Mutating a nanobody against a DUF721 protein

A lone tyrosine stands out among the charged and aliphatic side chains of a largely helical site on the target, a DUF721 domain-containing protein from Cytophagales.

Target sequence: MSVTREYTARKSGTTTLKAALEEMLRAYQLKSRFSETYLVSSWERLVGKAIANRTGKIYVTEGRLFVEITSAPLRQELVLAKSKLIELINREMDEEVIRDVVFL

Starting nanobody: AVQLQASGGGFVQPGGSLRLSCAASGFTSSSSVSNWFRQAPGKEREFVSEIQIVLGLTYYADSVKGRFTISRDNSKNTVYLQMNSLRAEDTATYYCAKLVIGIKKGIDYIYWGQGTQVTVSS

In silico complex, binder last:
């Protein structure tokens, strides 16, 4: 052949499998980074102005949301409500984006 | 169909009180934040107050702090705005809004209710 069969060929069977696995891993990583980026950009819309105005740096690493809270009373309140916050975030995102929140 | 029903407006003398209600129905996704906005004739719509539905945390524009109180009744999907010590500058059409995120990743929606008129006059 020419044509269509050969450049997707059986010799590349092992290569095709490796390429498919790599593509799945890249897609998973890209999807994960998109969801995390969307969460960070949606922070104020998720938690409201009271929390957002007292939020410093915010980022996600390995499924953990790190949030710098500049008000000690608010930070203590959020620590006590940690489970509710995780549930709220994942439900609003319609996906399990984070498994933990760390308040700094 | 999503509906927001704002009510409770009316005429009141300076120093008086009114309570606005915003009842929500038809929302299938949870909404974490509800807002009140107002618009006076010839002016831009301005933020009044906000409540985070799950945590109950509130936020107010400086012009209404100490006079207005936002609250919610989650069992009725209703948000309230208690307006005390009303002034002439509070005269406006008041709108409730609900912010919905996550309907389609990367796209958020603000749903607006019908306005309710508040007139503060001698």
């Amino acid at each position: 052949m020419s044509v269509t069969r050969e450049y997707t060929a059986r010799k590349s069977g092992t290569t095709t499998l490796k390429a498919a696995l790599e593509e799945m891993l890249r897609a998973y990583q890209l999807k994960s980074r998109f969801s995390e980026t969307y969460l960070v950009s949606s922070w104020e819309r998720l938690v409201g102005k009271a929390i957002a105005n007292r939020t410093g740096k915010i980022y996600v690493t390995e499924g953990r949301l790190f949030v710098e809270i500049t008000s000690a009373p608010l930070r203590q309140e959020l620590v006590l409500a940690k489970s509710k916050l995780i549930e709220l975030i994942n439900r609003e995102m319609d996906e399990e984006v984070i498994r933990d929140v760390v308040f700094l | 169909a999503v509906q927001l029903q704002a009510s409770g407006g009316g005429f009141v003398q300076p120093g008086g009180s009114l309570r606005l209600s915003c009842a929500a129905s038809g929302f299938t996704s949870s909404s974490s934040v509800s807002n009140w906005f107002r618009q006076a004739p010839g002016k831009e719509r301005e933020f009044v107050s906000e409540i985070q539905i799950v945590l109950g945390l509130t936020y107010y524009a400086d012009s209404v702090k100490g006079r207005f109180t936002i609250s919610r009744d989650n069992s009725k999907n209703t948000v309230y705005l208690q307006m005390n010590s009303l002034r002439a500058e509070d005269t406006a059409t008041y709108y409730c809004a609900k912010l919905v995120i996550g309907i389609k990743k990367g796209i958020d929606y603000i749903y607006w209710g019908q306005g309710t008129q508040v007139t503060v006059s001698s």

Every structure and outcome here is computed, and none is measured in an experiment. Each variant mutates the parent sequence, meaning the best nanobody so far.

1. Q: Binder V100, in CDR3, has no lasting contact with the target. What does V100->P do? A: The modelled interaction gets weaker. Proline makes no contact either, but the pose shifts and binder E50 loses its salt bridge to target K49. The ring may distort the loop's backbone.

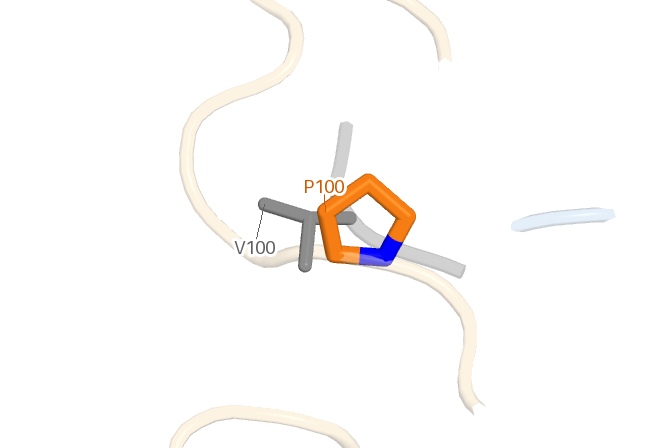
V100->P, with the old side chain gray and the new orange; target residues, blue in other close-ups, are too distant to appear. Here and below, any dashes link polar atoms that lie close in one sampled model; the text goes by what most predictions agree on, which may be fewer bonds.

2. Q: What about V33->F in CDR1, where valine grazes target R45 through G48? A: It weakens the modelled interaction. Phenylalanine settles against target V47 and G48, but the binder moves and its E50 loses a hydrogen bond to the backbone of target K49. The bulkier side chain probably displaces its neighbours.

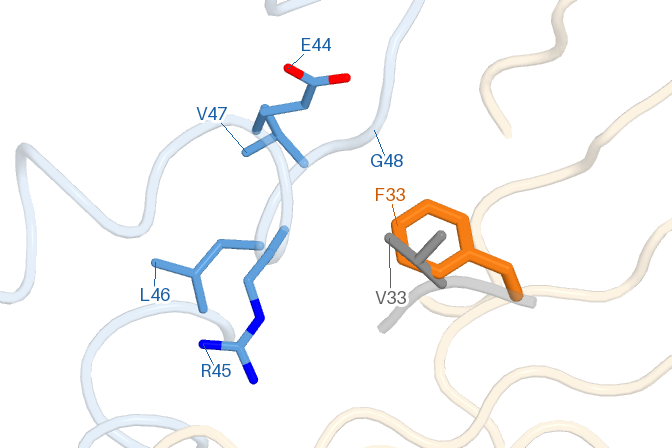
V33->F beside target E44 through G48.

3. Q: Binder L57 rests on target I51, binder I101 on target R45 and L46, and binder K104 has no steady partner. How does L57->I/I101->G/K104->G fare? A: The modelled interaction gets stronger, and this becomes the parent sequence. In a shifted pose, I57 touches target I51 and E77, and binder L55 reaches target L88. The glycines make little contact and may let CDR3 settle, though no single mutation can take the credit.

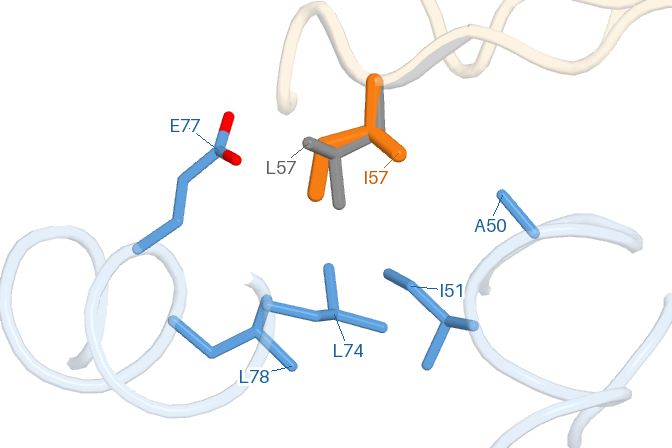
L57->I near target I51, L74 and E77.

4. Q: What comes of G106->P/I110->M, at two CDR3 positions without steady target contacts? A: Predicted strength is about the same, so the parent sequence stays. The pose shifts and binder I57 meets target L74, but neither new residue engages the target, which may explain the tolerance.

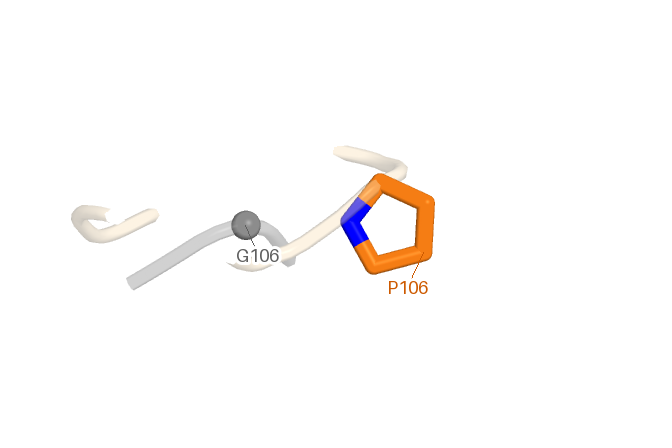
G106->P, with no target residue near enough to draw.

5. Q: Binder E50, in CDR2, lies against target G48 and K49, with a salt bridge to the lysine and a hydrogen bond to its backbone. What follows from E50->Q? A: The modelled interaction gets far weaker, and no reliable pose emerges. Glutamine is similar in size but neutral, suggesting that negative charge matters here.

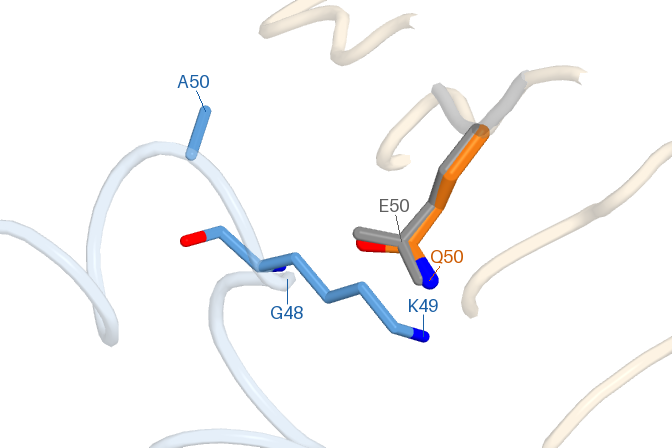
E50->Q beside target G48, K49 and A50.

6. Q: Binder G101 only brushes target R45. What is the effect of G101->A? A: The result is a weaker modelled interaction. Alanine skims target Y38 and E92, while binder I103 comes off Y38. Even a methyl group may disturb this turn of CDR3.

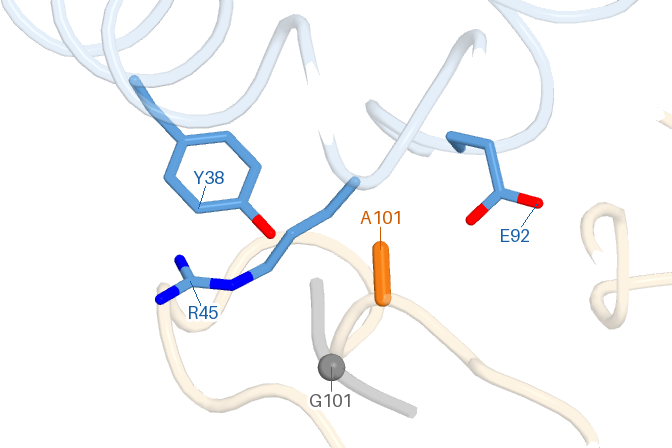
G101->A among target Y38, R45 and E92.

7. Q: Binder I103 sits against target Y38 and M93, while binder S32 and G104 graze target L88 and Y38, respectively. What does S32->L/I103->W/G104->R bring? A: The modelled interaction weakens. L32 nestles against target L46, L88 and E92, but W103 finds no steady partner and R104 hardly reaches target D94 and E95. Binder L55 also leaves L88, so lost packing may outweigh the gains.

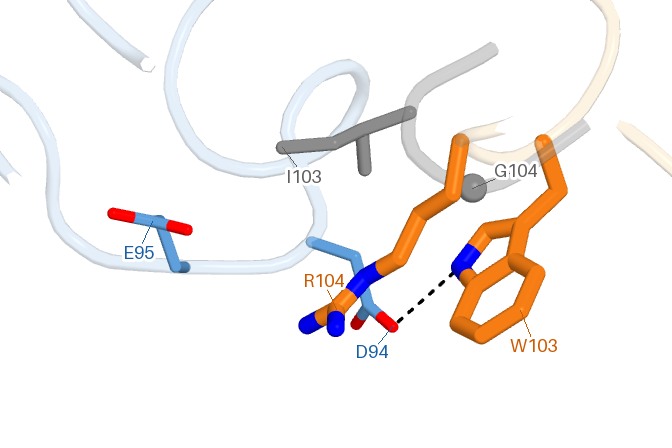
I103->W/G104->R near target D94 and E95.

8. Q: What happens with I57->R, where the CDR2 isoleucine leans on target I51 and E77? A: Predicted binding is much weaker, and the binder cannot be placed with confidence. Although E77 offers an opposite charge, a long, charged side chain probably fits poorly against hydrophobic I51.

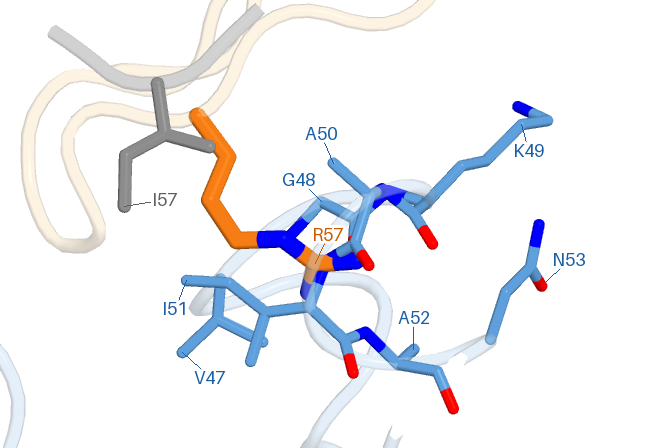
I57->R alongside target V47 through N53.

9. Q: Binder L55 contacts target K84, L85 and L88, while binder I110 and Y111 have no steady partners. How does L55->A/I110->L/Y111->L turn out? A: The modelled interaction becomes far weaker. A55 retains only L85, the pose shifts, and binder E50 loses its salt bridge. Shortening the leucine is a plausible cause, though the other mutations could alter the shape of CDR3.

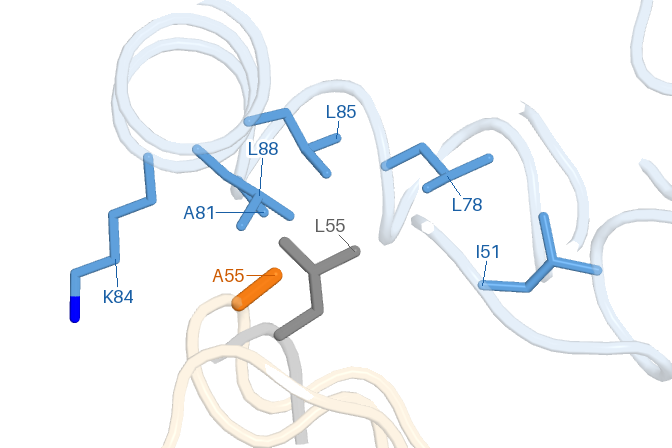
L55->A facing target K84, L85 and L88.

10. Q: Binder S30, in CDR1, hydrogen-bonds to target E92. What does S30->G do? A: The modelled interaction holds about level, and the parent sequence is retained. Glycine bonds to E92 through its backbone, so the hydroxyl seems dispensable.

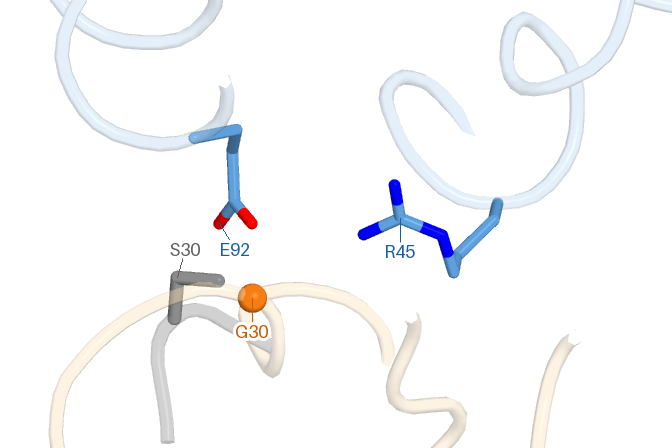
S30->G with target R45 and E92.

11. Q: The backbone of binder G102 hydrogen-bonds to target Y38, and binder D108 forms a salt bridge with target R45. What about G102->T/D108->S? A: Little changes in predicted strength, and neither mutation is kept. Both bonds disappear in a shifted pose, along with some hydrophobic packing, though S108 still touches R45. The contacts do not explain why this costs so little.

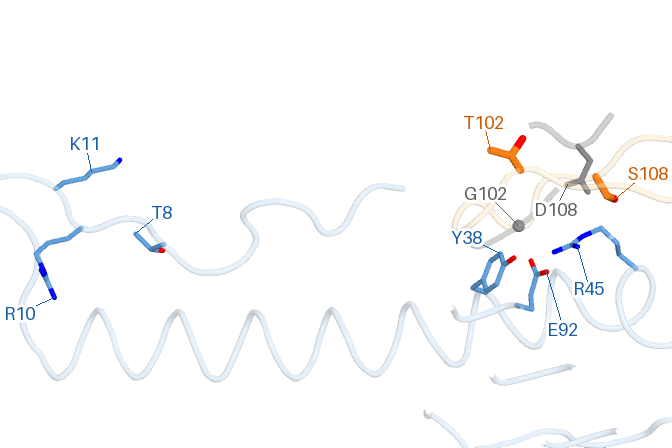
G102->T/D108->S near target Y38, R45 and E92.

12. Q: In CDR3, binder L99 lies against target R45, and binder I103 against target Y38 and M93. Where does L99->N/I103->P lead? A: To a stronger modelled interaction and a new parent sequence. P103 keeps both partners, while N99 only grazes R45. Proline may steady the loop, and asparagine may suit the charged surroundings, but their effects cannot be separated.

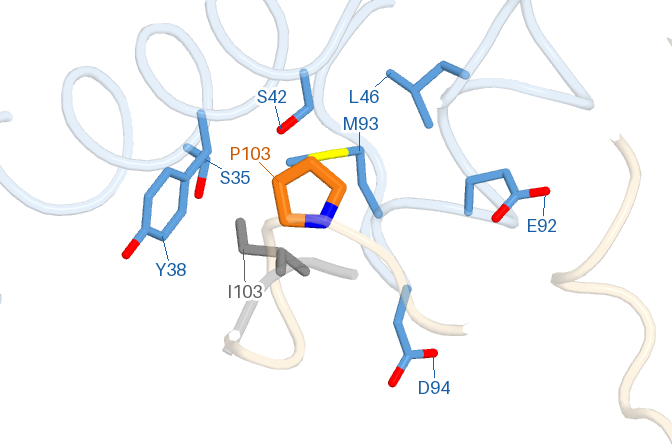
I103->P near target Y38, L46 and M93.

13. Q: Binder Q52, in CDR2, hydrogen-bonds to the backbone of target L46 and touches target V47, while binder K105 has no steady contact. How does Q52->W/K105->N fare? A: The modelled interaction is far weaker, with no dependable pose. Tryptophan may be too large for the glutamine's place, although the lysine's removal could contribute.

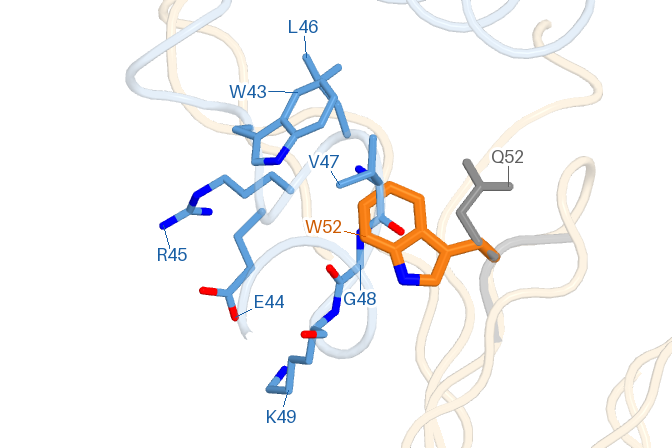
Q52->W beside target W43 through K49.

14. Q: What comes of D108->E, where the aspartate pairs with target R45? A: Modelled strength is essentially unchanged, and the parent sequence stands. Binder P103 loses contact with target Y38 and M93, but glutamate preserves the salt bridge, so either acid appears to fit.

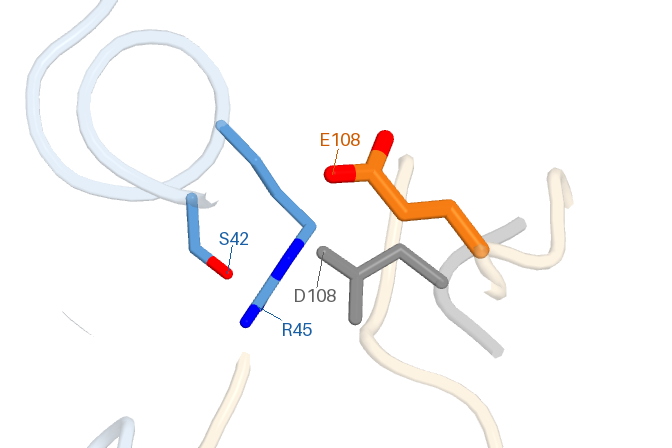
D108->E with target S42 and R45.

15. Q: Binder Q52 engages target L46 and V47, and binder P103 rests on target Y38 and M93. What does Q52->E/P103->A do? A: It makes the modelled interaction weaker. E52 touches target V47 and L88 but loses the bond to the L46 backbone, probably because it lacks the amide's hydrogen donor. A103 has no steady contact, so either mutation could be responsible.

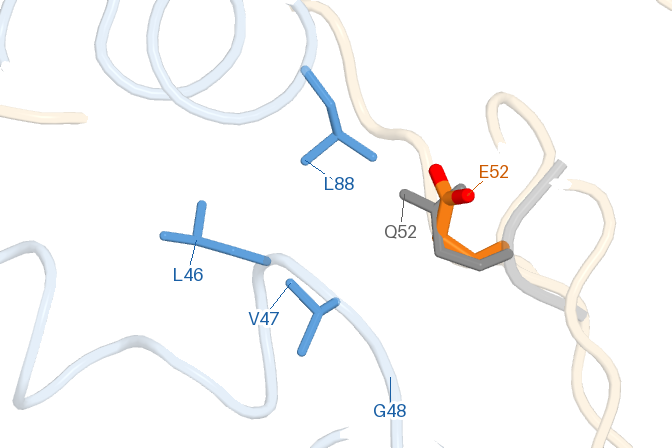
Q52->E near target L46, V47, G48 and L88.

16. Q: Binder E50 touches target G48 and holds target K49 by a salt bridge and a backbone hydrogen bond. What happens with E50->D? A: The modelled interaction strengthens, and the mutation joins the parent sequence. D50 keeps the hydrogen bond and packing at K49, but not the salt bridge. Binder V33 now presses on target V47, and binder N99 bonds to the backbone of target R45. The shorter acid may allow a closer fit while keeping negative charge near the lysine.

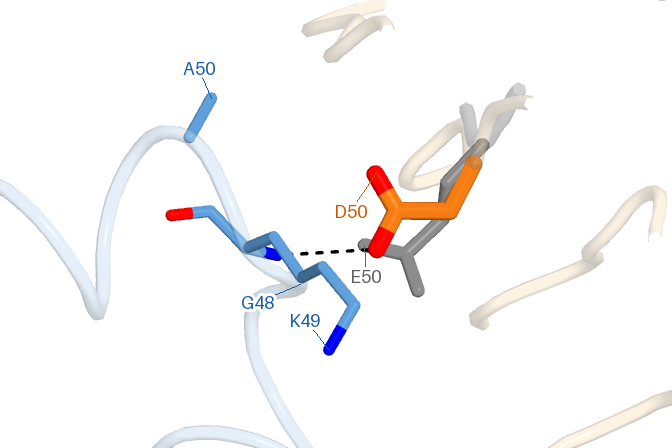
E50->D beside target G48, K49 and A50.

17. Q: Binder N99 hydrogen-bonds to the backbone of target R45, a residue that binder V100 just skims. What is the effect of N99->L/V100->Y? A: The modelled interaction gets weaker. L99 still touches R45 without the hydrogen bond, Y100 finds no partner, and binder G102 loses its bond to target Y38. These polar losses are a likely reason, though neither mutation is tested alone.

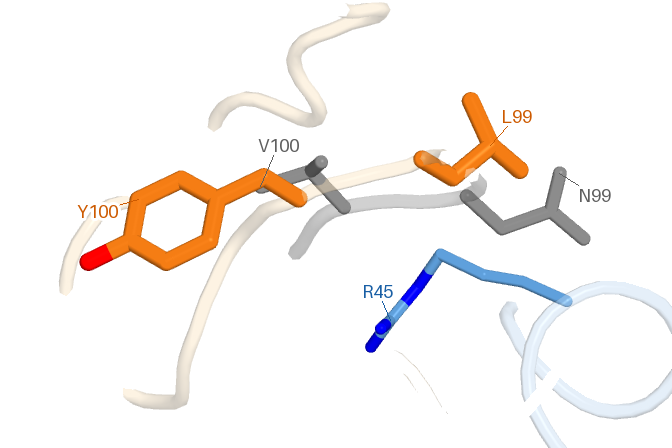
N99->L/V100->Y next to target R45.

18. Q: Binder Y59 lies on target K49 and A50 and hydrogen-bonds to target N53. Binder P103 contacts target Y38 and M93, and binder D108 bonds to target Y38, S42 and R45. What about Y59->L/P103->R/D108->L? A: A much weaker modelled interaction results. The leucines retain some packing but none of the polar bonds, and R103 scarcely meets target M93 and D94. Several losses probably add up.

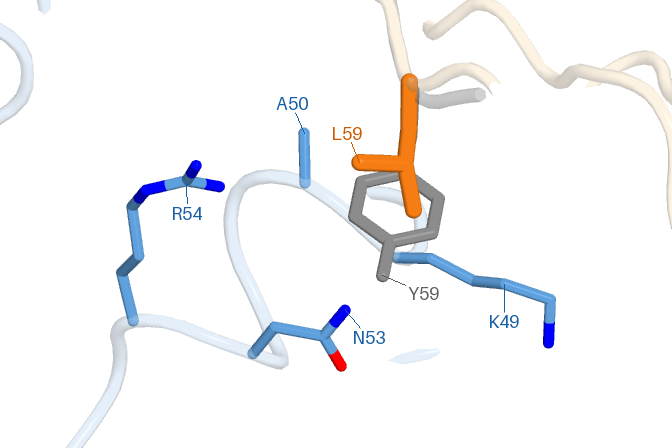
Y59->L near target K49, A50, N53 and R54.

The best design is variant 16, which carries E50->D/L57->I/L99->N/I101->G/I103->P/K104->G. Its modelled interaction is far stronger than the starting nanobody's, and its interface is predicted with confidence.

Final sequence: AVQLQASGGGFVQPGGSLRLSCAASGFTSSSSVSNWFRQAPGKEREFVSDIQIVLGITYYADSVKGRFTISRDNSKNTVYLQMNSLRAEDTATYYCAKNVGGPGKGIDYIYWGQGTQVTVSS

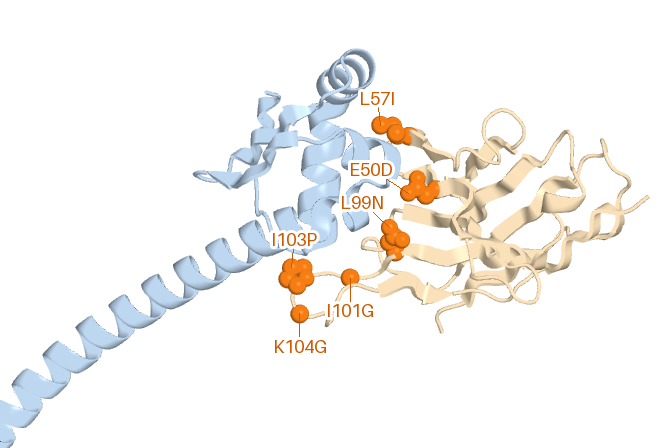
The final complex, with the target pale blue, the binder pale orange and the mutated side chains as orange spheres.

What does this target want from a binder? The predictions favor a CDR2 closely fitted to target L46 through N53. That means an acid at binder position 50, preferably aspartate, beside target K49, and an aliphatic residue at 57 against target I51. Combined mutations also suggest keeping binder Q52 and Y59 for their hydrogen bonds, and binder L55 for packing against target L88.

In CDR3, the favored combination has N99 at the backbone of target R45, glycines at 101 and 104, and P103 against target Y38 and M93. An acid at binder position 108 pairs with R45, although one variant loses that bridge at little predicted cost. In CDR1, small residues at 30 and 32 reach target E92.

The predictions argue against neutralizing binder position 50, putting arginine at 57, or introducing phenylalanine at 33 or proline at 100. Tryptophan at 52 or 103 is also suspect, though tested only alongside other mutations.